The target is a DUF1018 domain-containing protein from Weeksellaceae.

Target sequence: MKTKPQLIQQLMTIVSEKYSDRNARLADFGKILGYKVISTTNLTDIELTELIHCYTTGELPNPTIYAYFENENPQHRKVLSLAKQLGWRDVEKPTFASLHILGCWIKSYRCPVAGKTLKKMEPQEVSKVIFALEQMVIKKFKR

Starting minibinder: SERERRAREKARRALRLYRRFRRNVASLSRFERQQGLNAFAQLMFMVPSERAQAAALRRYQEMKRGVRRLERREAQ

Modelled complex:
């Protein structure tokens, strides 16, 4: 596993010739990550890895992977069920949850567990996610 | 909070991307289209109102359908 300084060095090596100044570089990091980036040192290891992947492969960060789940895990199945109740359904197969929408929510500030994909969460962290989603379902149907 | 402030900044960026997307989606690269979809999907979770989230969800779905139709035509 690379350390954060190693990830920063790797990223800077990849992008050093692409940008004339720091502001242009950080602006593009922000476009890729979906928020304003003020400093490279404030990025998480996951965000640094996502940027490195984007510049080396041409693929955007894939929010869908945050929603990948283990079918045998009843907590994960509960998360997917709640997402469907919220209307986060696949456009092509509406009986399935949209992993893209759910993944975007897991990445957002609304998710009580920061910086982890669903598959990497401990059971108590998944419980926090379930509680948050349950509160959203309750609020949706209170009307 | 700091996460909420970052979320509002994402909202401004996503709105600009949405306006470009709506007006000029065919002229955007596949990368720019995906950036717009990702950013807008994250935007819909930045508002506290369930009504605003439902509206954003509908608009996200319209955007995603539109990109799919366009990219299918481009692949033919």
């Amino acid at each position: 596993m690379k350390t954060k300084p190693q990830l920063i060095q790797q990223l800077m090596t990849i992008v050093s010739e692409k940008y004339s100044d720091r502001n242009a570089r950080l602006a593009d990091f922000g476009k890729i990550l979906g928020y304003k980036v003020i400093s490279t040192t404030n990025l998480t290891d996951i965000e640094l890895t996502e940027l490195i992947h984007c510049y080396t492969t041409g693929e955007l960060p894939n929010p869908t992977i945050y929603a990948y789940f283990e079918n045998e895990n009843p907590q994960h199945r509960k998360v997917l069920s709640l997402a469907k109740q919220l209307g986060w359904r696949d456009v092509e197969k509406p009986t399935f949850a949209s992993l893209h929408i759910l993944g975007c929510w897991i990445k957002s500030y609304r998710c009580p567990v920061a910086g982890k994909t669903l598959k990497k969460m401990e059971p108590q962290e998944v419980s926090k996610v379930i509680f948050a989603l349950e509160q959203m379902v309750i609020k949706k149907f209170k009307r | 909070s700091e996460r909420e402030r970052r979320a509002r900044e994402k909202a401004r960026r996503a709105l600009r991307l949405y306006r470009r997307f709506r007006r000029n989606v065919a002229s955007l690269s596949r990368f720019e289209r995906q950036q717009g979809l990702n950013a807008f999907a994250q935007l819909m979770f930045m508002v506290p109102s369930e009504r605003a989230q439902a509206a954003a969800l509908r608009r996200y779905q319209e955007m995603k359908r539109g990109v799919r139709r366009l990219e299918r035509r481009e692949a033919q």

All structures and binding effects here are computed, not measured, and could be mistaken.

The first step mutates the binder with K10M, R12E and F45L, which together are predicted to boost binding. In helix 2, Leu45 keeps the old phenylalanine's packing against the target's Trp88, Cys104 and Trp105, loses Ile101, and adds a backbone hydrogen bond to Arg110. In helix 1, Met10 gives up the lysine's contact with the target's Gly34 and Tyr35, and position 12 has no steady partner before or after. The pose shifts: binder Glu50 reaches target Lys140, while binder Arg3 and Arg6 stop packing on Tyr109 and Tyr35. No single mutation can take the credit. All three enter the working design, the best so far and the basis for the next step.

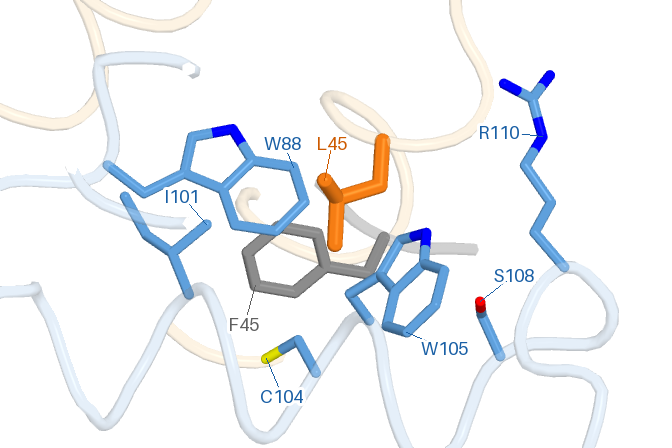
F45L beside Trp88, Ile101, Cys104 and Trp105, with the old side chain gray, the new one orange and target residues blue. In every panel, a dashed line is a polar contact in that particular model; a bond that most other predictions lack is treated as absent in the text.

In the M44K, M46F, E50S variant, the predicted bond with the target is far weaker than in the working design, and no reliable pose emerges. Binder Met44 had rested on the target's Ile101, Met46 on Tyr109 and Glu50 on Lys140. Putting a charged lysine against isoleucine is a plausible cost, though the other mutations may contribute. The set is dropped.

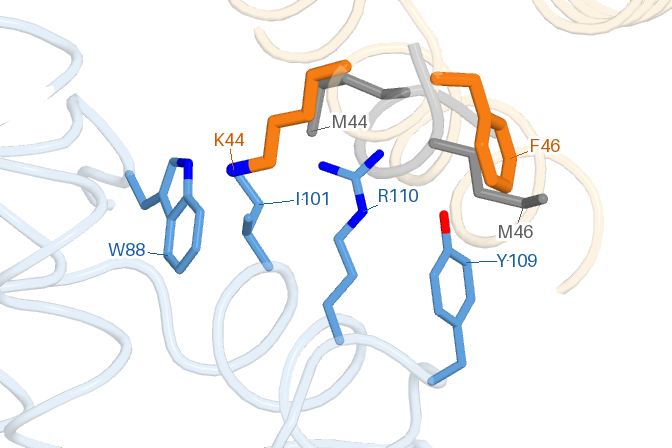
M46F and M44K laid onto the earlier pose, near target Trp88, Ile101, Tyr109 and Arg110.

Carrying R30H, N38L and L45Q, the design is probably a much weaker binder, and its placement becomes uncertain. Binder Arg30 had no steady contact, but Asn38 made a hydrogen bond to the target's His100 that a leucine side chain cannot form. Gln45 also brings a polar amide to the nonpolar patch of Trp88, Cys104 and Trp105. Either could explain the loss, and nothing is kept.

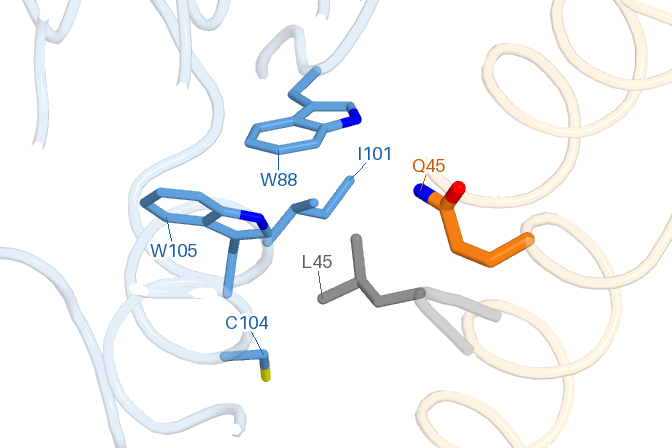
L45Q laid onto the earlier pose, among target Trp88, Ile101, Cys104 and Trp105.

On its own, Y60H renders the binder far less sticky in the prediction, leaving no trustworthy pose. Tyr60, in helix 3, had hydrogen bonded to the target's His100 while packing against both His100 and Ile101. Histidine is shorter and more polar, so it likely cannot supply the same reach and covering surface. Tyr60 stays.

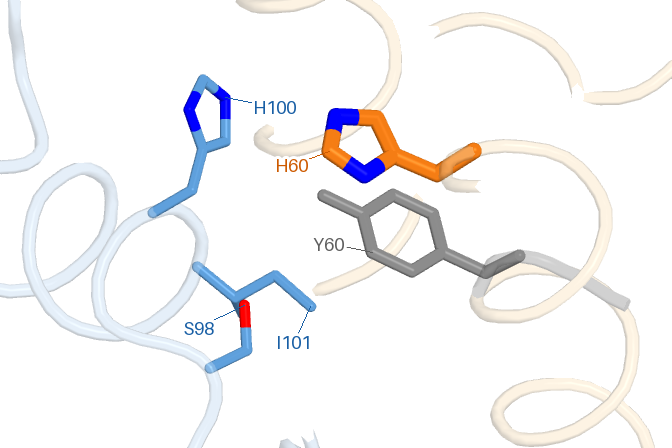
Y60H beside target Ser98, His100 and Ile101.

Swapped into the working design, R30L leaves predicted binding about the same. Neither arginine nor leucine at this helix 2 position holds a steady contact with the target, which may be why removing the charge matters so little. The working design keeps Arg30.

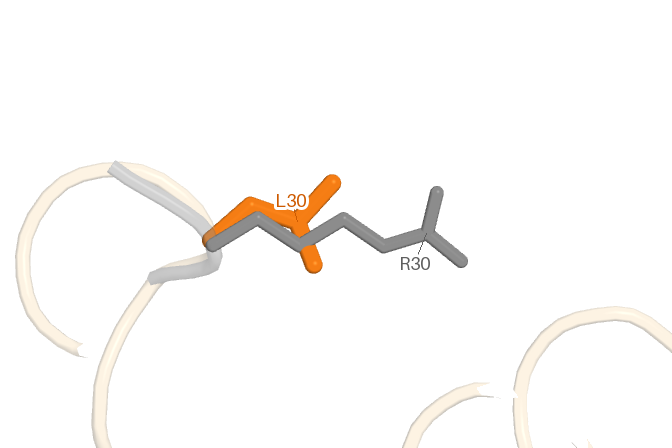
R30L with the old binder laid onto the new pose, and no target residue near enough to draw.

With F31S, L37H and M46S, the modelled bond is much weaker, and the complex has no dependable arrangement. Binder Met46 had packed on the target's Tyr109, Leu37 only grazed His100, and Phe31 had no steady partner. Each mutation turns a hydrophobic side chain polar, which might cost packing or destabilize the binder's own helices. The set is discarded.

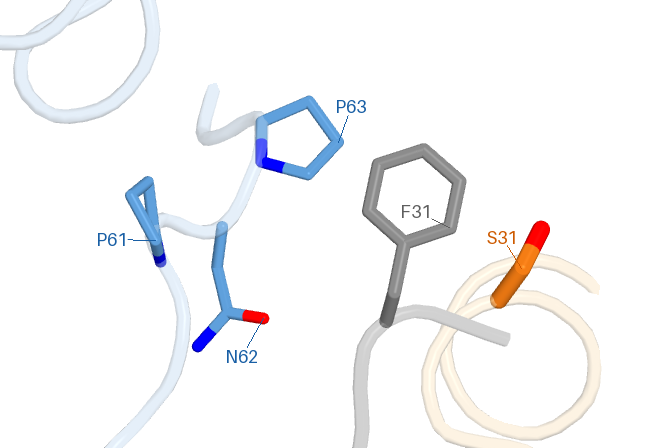
F31S laid onto the earlier pose, near target Pro61, Asn62 and Pro63.

Carrying L45Q and Q53L, the design is expected to bind far more weakly, with no convincing pose. Binder Gln53 had no steady target contact, whereas Leu45 sat against Trp88, Cys104 and Trp105. A second loss with Gln45 suggests that this patch resists polar side chains, although the mutation is not isolated. Both are dropped.

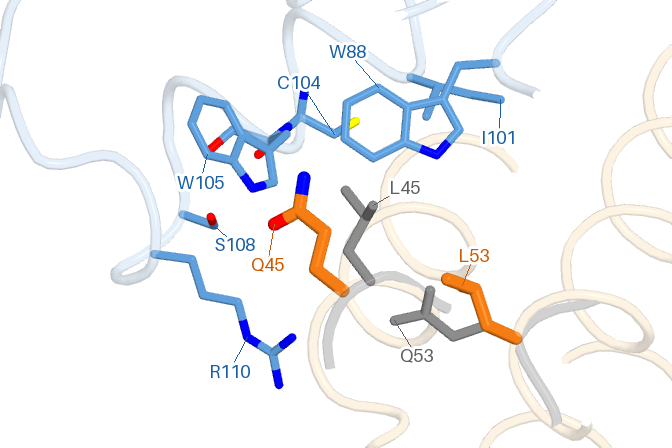
L45Q and Q53L laid onto the earlier pose, with target Trp88, Ile101, Cys104, Trp105 and Arg110.

Together, N38D and R65Q make the binder much less sticky in the model, and its position is unresolved. Binder Asn38 had hydrogen bonded to the target's His100, and Arg65 had packed on Val91. Aspartate keeps asparagine's shape but replaces its hydrogen bond donor with a negative charge, while glutamine shortens the chain that meets the valine. Either may matter, and neither is retained.

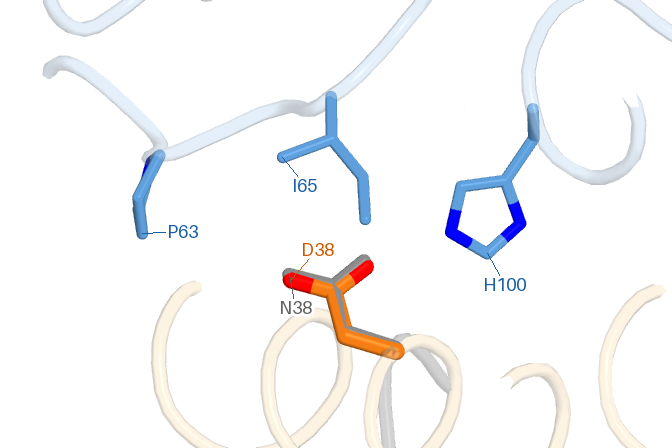
N38D laid onto the earlier pose, near target Pro63, Ile65 and His100.

Introducing R30Y and Q35F sharply impairs predicted binding, and no reliable pose is found. Neither binder Arg30 nor Gln35 has a steady target contact in the working design, so lost contacts do not explain this. The new rings might crowd the interface. The pair is set aside.

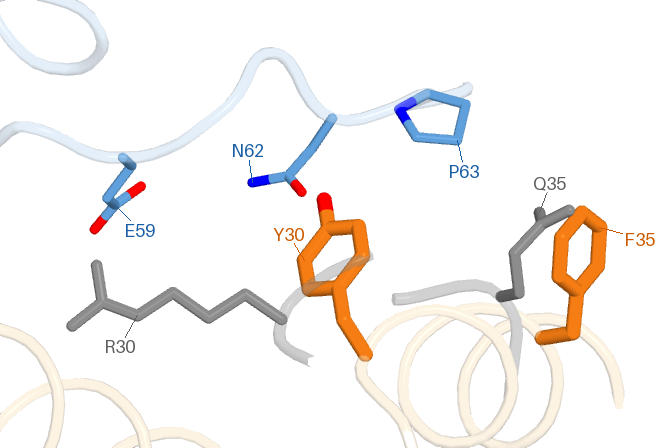
Q35F and R30Y laid onto the earlier pose, near target Glu59, Asn62 and Pro63.

In the R30D, F31Y, Q61R variant, the computed bond is far weaker, again without a credible pose. Of the original binder residues, only Gln61 had a steady contact, packing on the target's Val91. Asp30 could be repelled by the target's nearby Glu59, but the cause is unclear. The working design is unchanged.

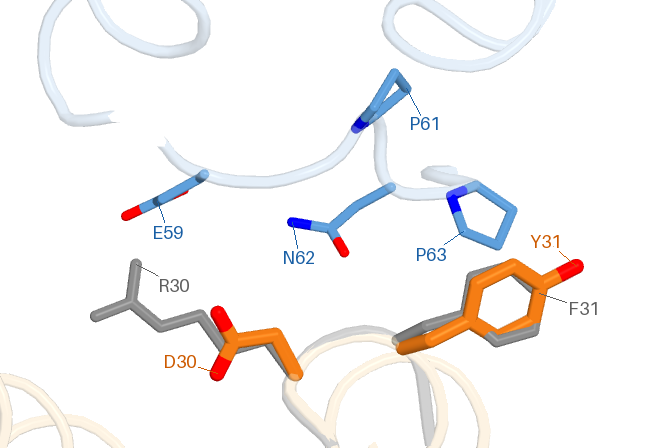
F31Y and R30D laid onto the earlier pose, near target Glu59, Pro61, Asn62 and Pro63.

With E50R, R68L and R72T in helix 3, the design is probably a far weaker binder, and it cannot be placed with confidence. Binder Arg72 had formed a salt bridge with the target's Glu92, which Arg68 lightly brushed. Both positive charges disappear, and Arg50 puts a new one where glutamate had met the target's Lys140. Poorer charge matching is a reasonable inference. None is kept.

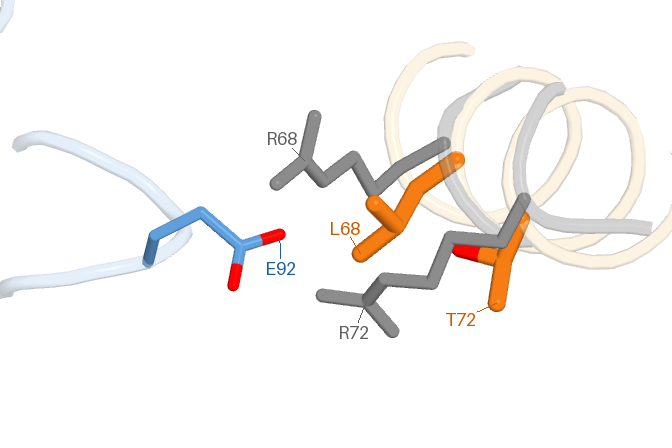
R68L and R72T laid onto the earlier pose, beside target Glu92.

The pair A39L and K64A renders the binder much stickier in the prediction. Leu39, in helix 2, just reaches the target's Gly34, where alanine had no steady contact. Ala64, in helix 3, packs on the target's Val91 as the lysine did. Alanine favors helices and may suit this nonpolar neighbor better than a long charged chain, but such small contact changes hardly explain so large a gain. Both mutations join the working design.

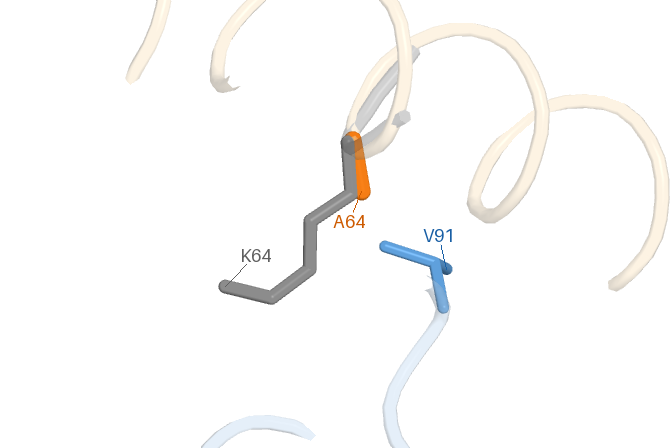
K64A beside target Val91, with the old binder laid onto the new pose.

Applied alone, L45F restores the starting residue and boosts predicted binding. In the working design, Leu45 by now packs only on the target's Cys104 and Trp105. Phenylalanine also reaches Trp88 and Ile101, and its backbone hydrogen bonds to Arg110. Elsewhere, binder Val47 gains a backbone hydrogen bond to Arg110, and Arg3 returns to Tyr109. The broad ring seems to fill the patch better, suggesting that the first step's gain may have come from its other mutations. Phe45 is carried forward.

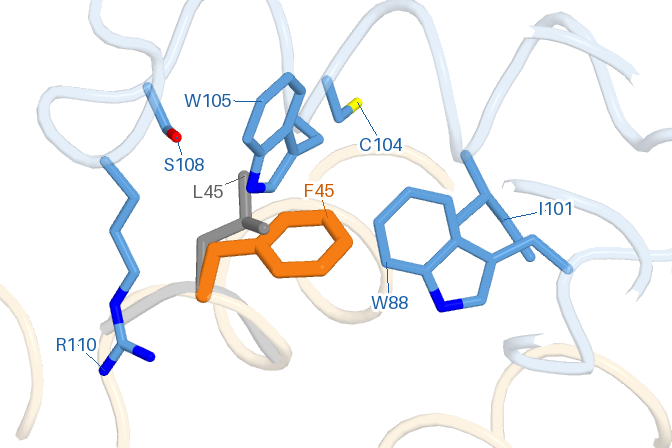
L45F among target Trp88, Ile101, Cys104, Trp105 and Arg110.

In the R13K, F45I, Q61R variant, the predicted bond is much weaker. Binder Ile45 holds the target's Cys104 and Trp105 but loses Trp88, Ile101 and the hydrogen bond to Arg110. Lys13 gives up a faint touch on Gly34, while Arg61 keeps Val91 and adds a hydrogen bond to the Gly87 backbone. The pose shifts, bringing binder Gln42, Met46 and Leu57 into new contacts but pulling Arg3 off Tyr109, and Phe31 and Gln35 off Ile32. Incomplete filling of the hydrophobic patch is a likely contributor. The set is dropped.

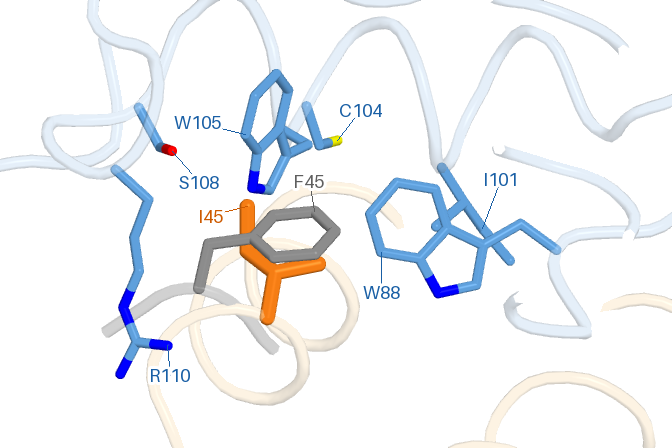
F45I among target Trp88, Ile101, Cys104, Trp105 and Arg110.

Carrying A41V and R68K, the design is probably a weaker binder. Binder Val41 adds the target's Ile101 to alanine's contact with Cys104, and Lys68 packs on Glu92 as arginine did. The contacts do not account for the decline, though branched valine is less suited to a helix and may fit too tightly. Ala41 and Arg68 remain.

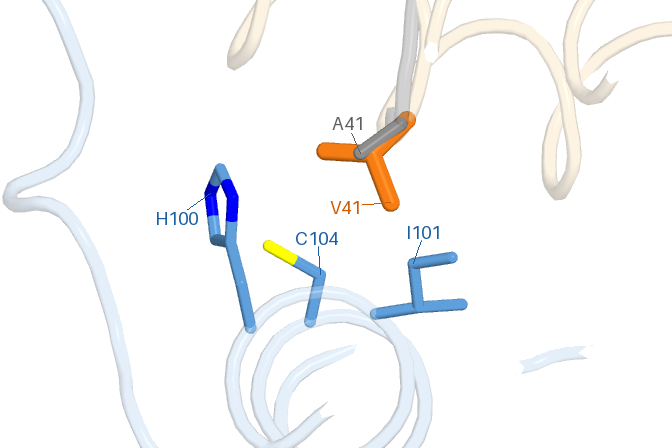
A41V near target His100, Ile101 and Cys104, with the old binder laid onto the new pose.

By itself, F45K makes the binder far less sticky in the model, and no reliable pose survives. Phe45 had covered the target's Trp88, Ile101, Cys104 and Trp105. Lysine lacks the flat ring and would bring a charge into that nonpolar patch, close to the positive Arg110, which probably explains the loss. Phe45 stays.

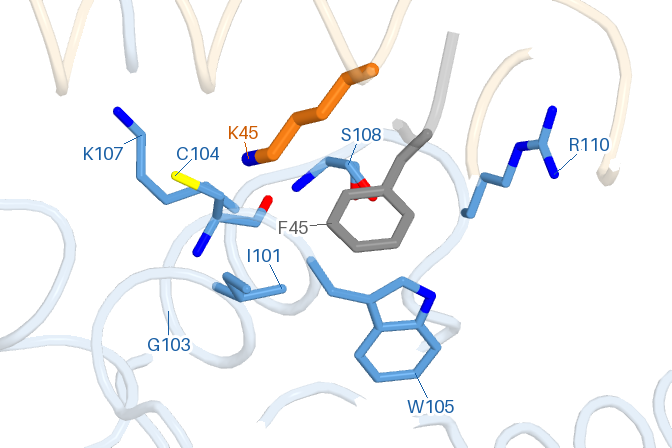
F45K laid onto the earlier pose, near target Ile101, Cys104, Trp105, Lys107 and Arg110.

Swapped in together, R3L, F31Y and M44K greatly impair predicted binding. Binder Leu3 loses the arginine's contact with the target's Tyr109. Tyr31 lies on Gly58 and Glu59 instead of the hydrophobic Ile32 and Leu60, perhaps steered by its hydroxyl. Lys44 keeps Trp88 but loses Ile101, and binder Gln35 no longer hydrogen bonds to the Ile32 backbone. The blame cannot be divided, and none of the mutations is kept.

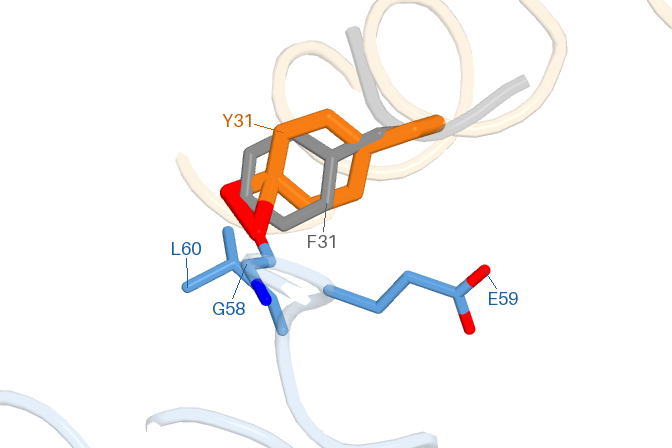
F31Y near target Gly58, Glu59 and Leu60, with the old binder laid onto the new pose.

The best design overall carries K10M, R12E, A39L and K64A, with Phe45 restored. It is predicted to bind far better than the starting design, through a confidently modelled interface.

Final sequence: SERERRAREMAERALRLYRRFRRNVASLSRFERQQGLNLFAQLMFMVPSERAQAAALRRYQEMARGVRRLERREAQ

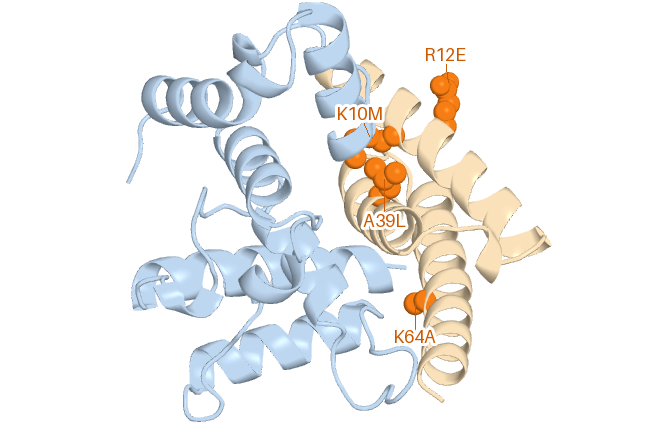
The whole final complex, with the target pale blue, the binder pale orange and side chains that differ from the start as orange spheres.

The predictions favor a binder that covers the target's Trp88, Ile101, Cys104 and Trp105 with nonpolar side chains: phenylalanine at 45, supported by Met44 and a small Ala41. They favor Tyr60 for packing and hydrogen bonding at the target's His100, where Asn38 also makes a hydrogen bond. The evidence is firmest at positions 45 and 60, which are each mutated alone.

Around this core, the favored design places Phe31 against the target's Ile32 and Leu60, Gln35 at the Lys31 and Ile32 backbone, and the Phe45 and Val47 backbone at Arg110. Binder Arg3 meets Tyr109, while Arg6, Glu9 and Met10 meet Tyr35. Ala64, favored together with Leu39, sits by the target's Val91, and Arg68 and Arg72 face the acidic Glu92.

The predictions argue against lysine at 45, histidine at 60 and, more mildly, leucine in place of Phe45. With less certainty, since these come in groups, they disfavor glutamine or isoleucine at 45, lysine at 44, tyrosine at 31, replacing Asn38, and removing the positive charges beside the target's Glu92.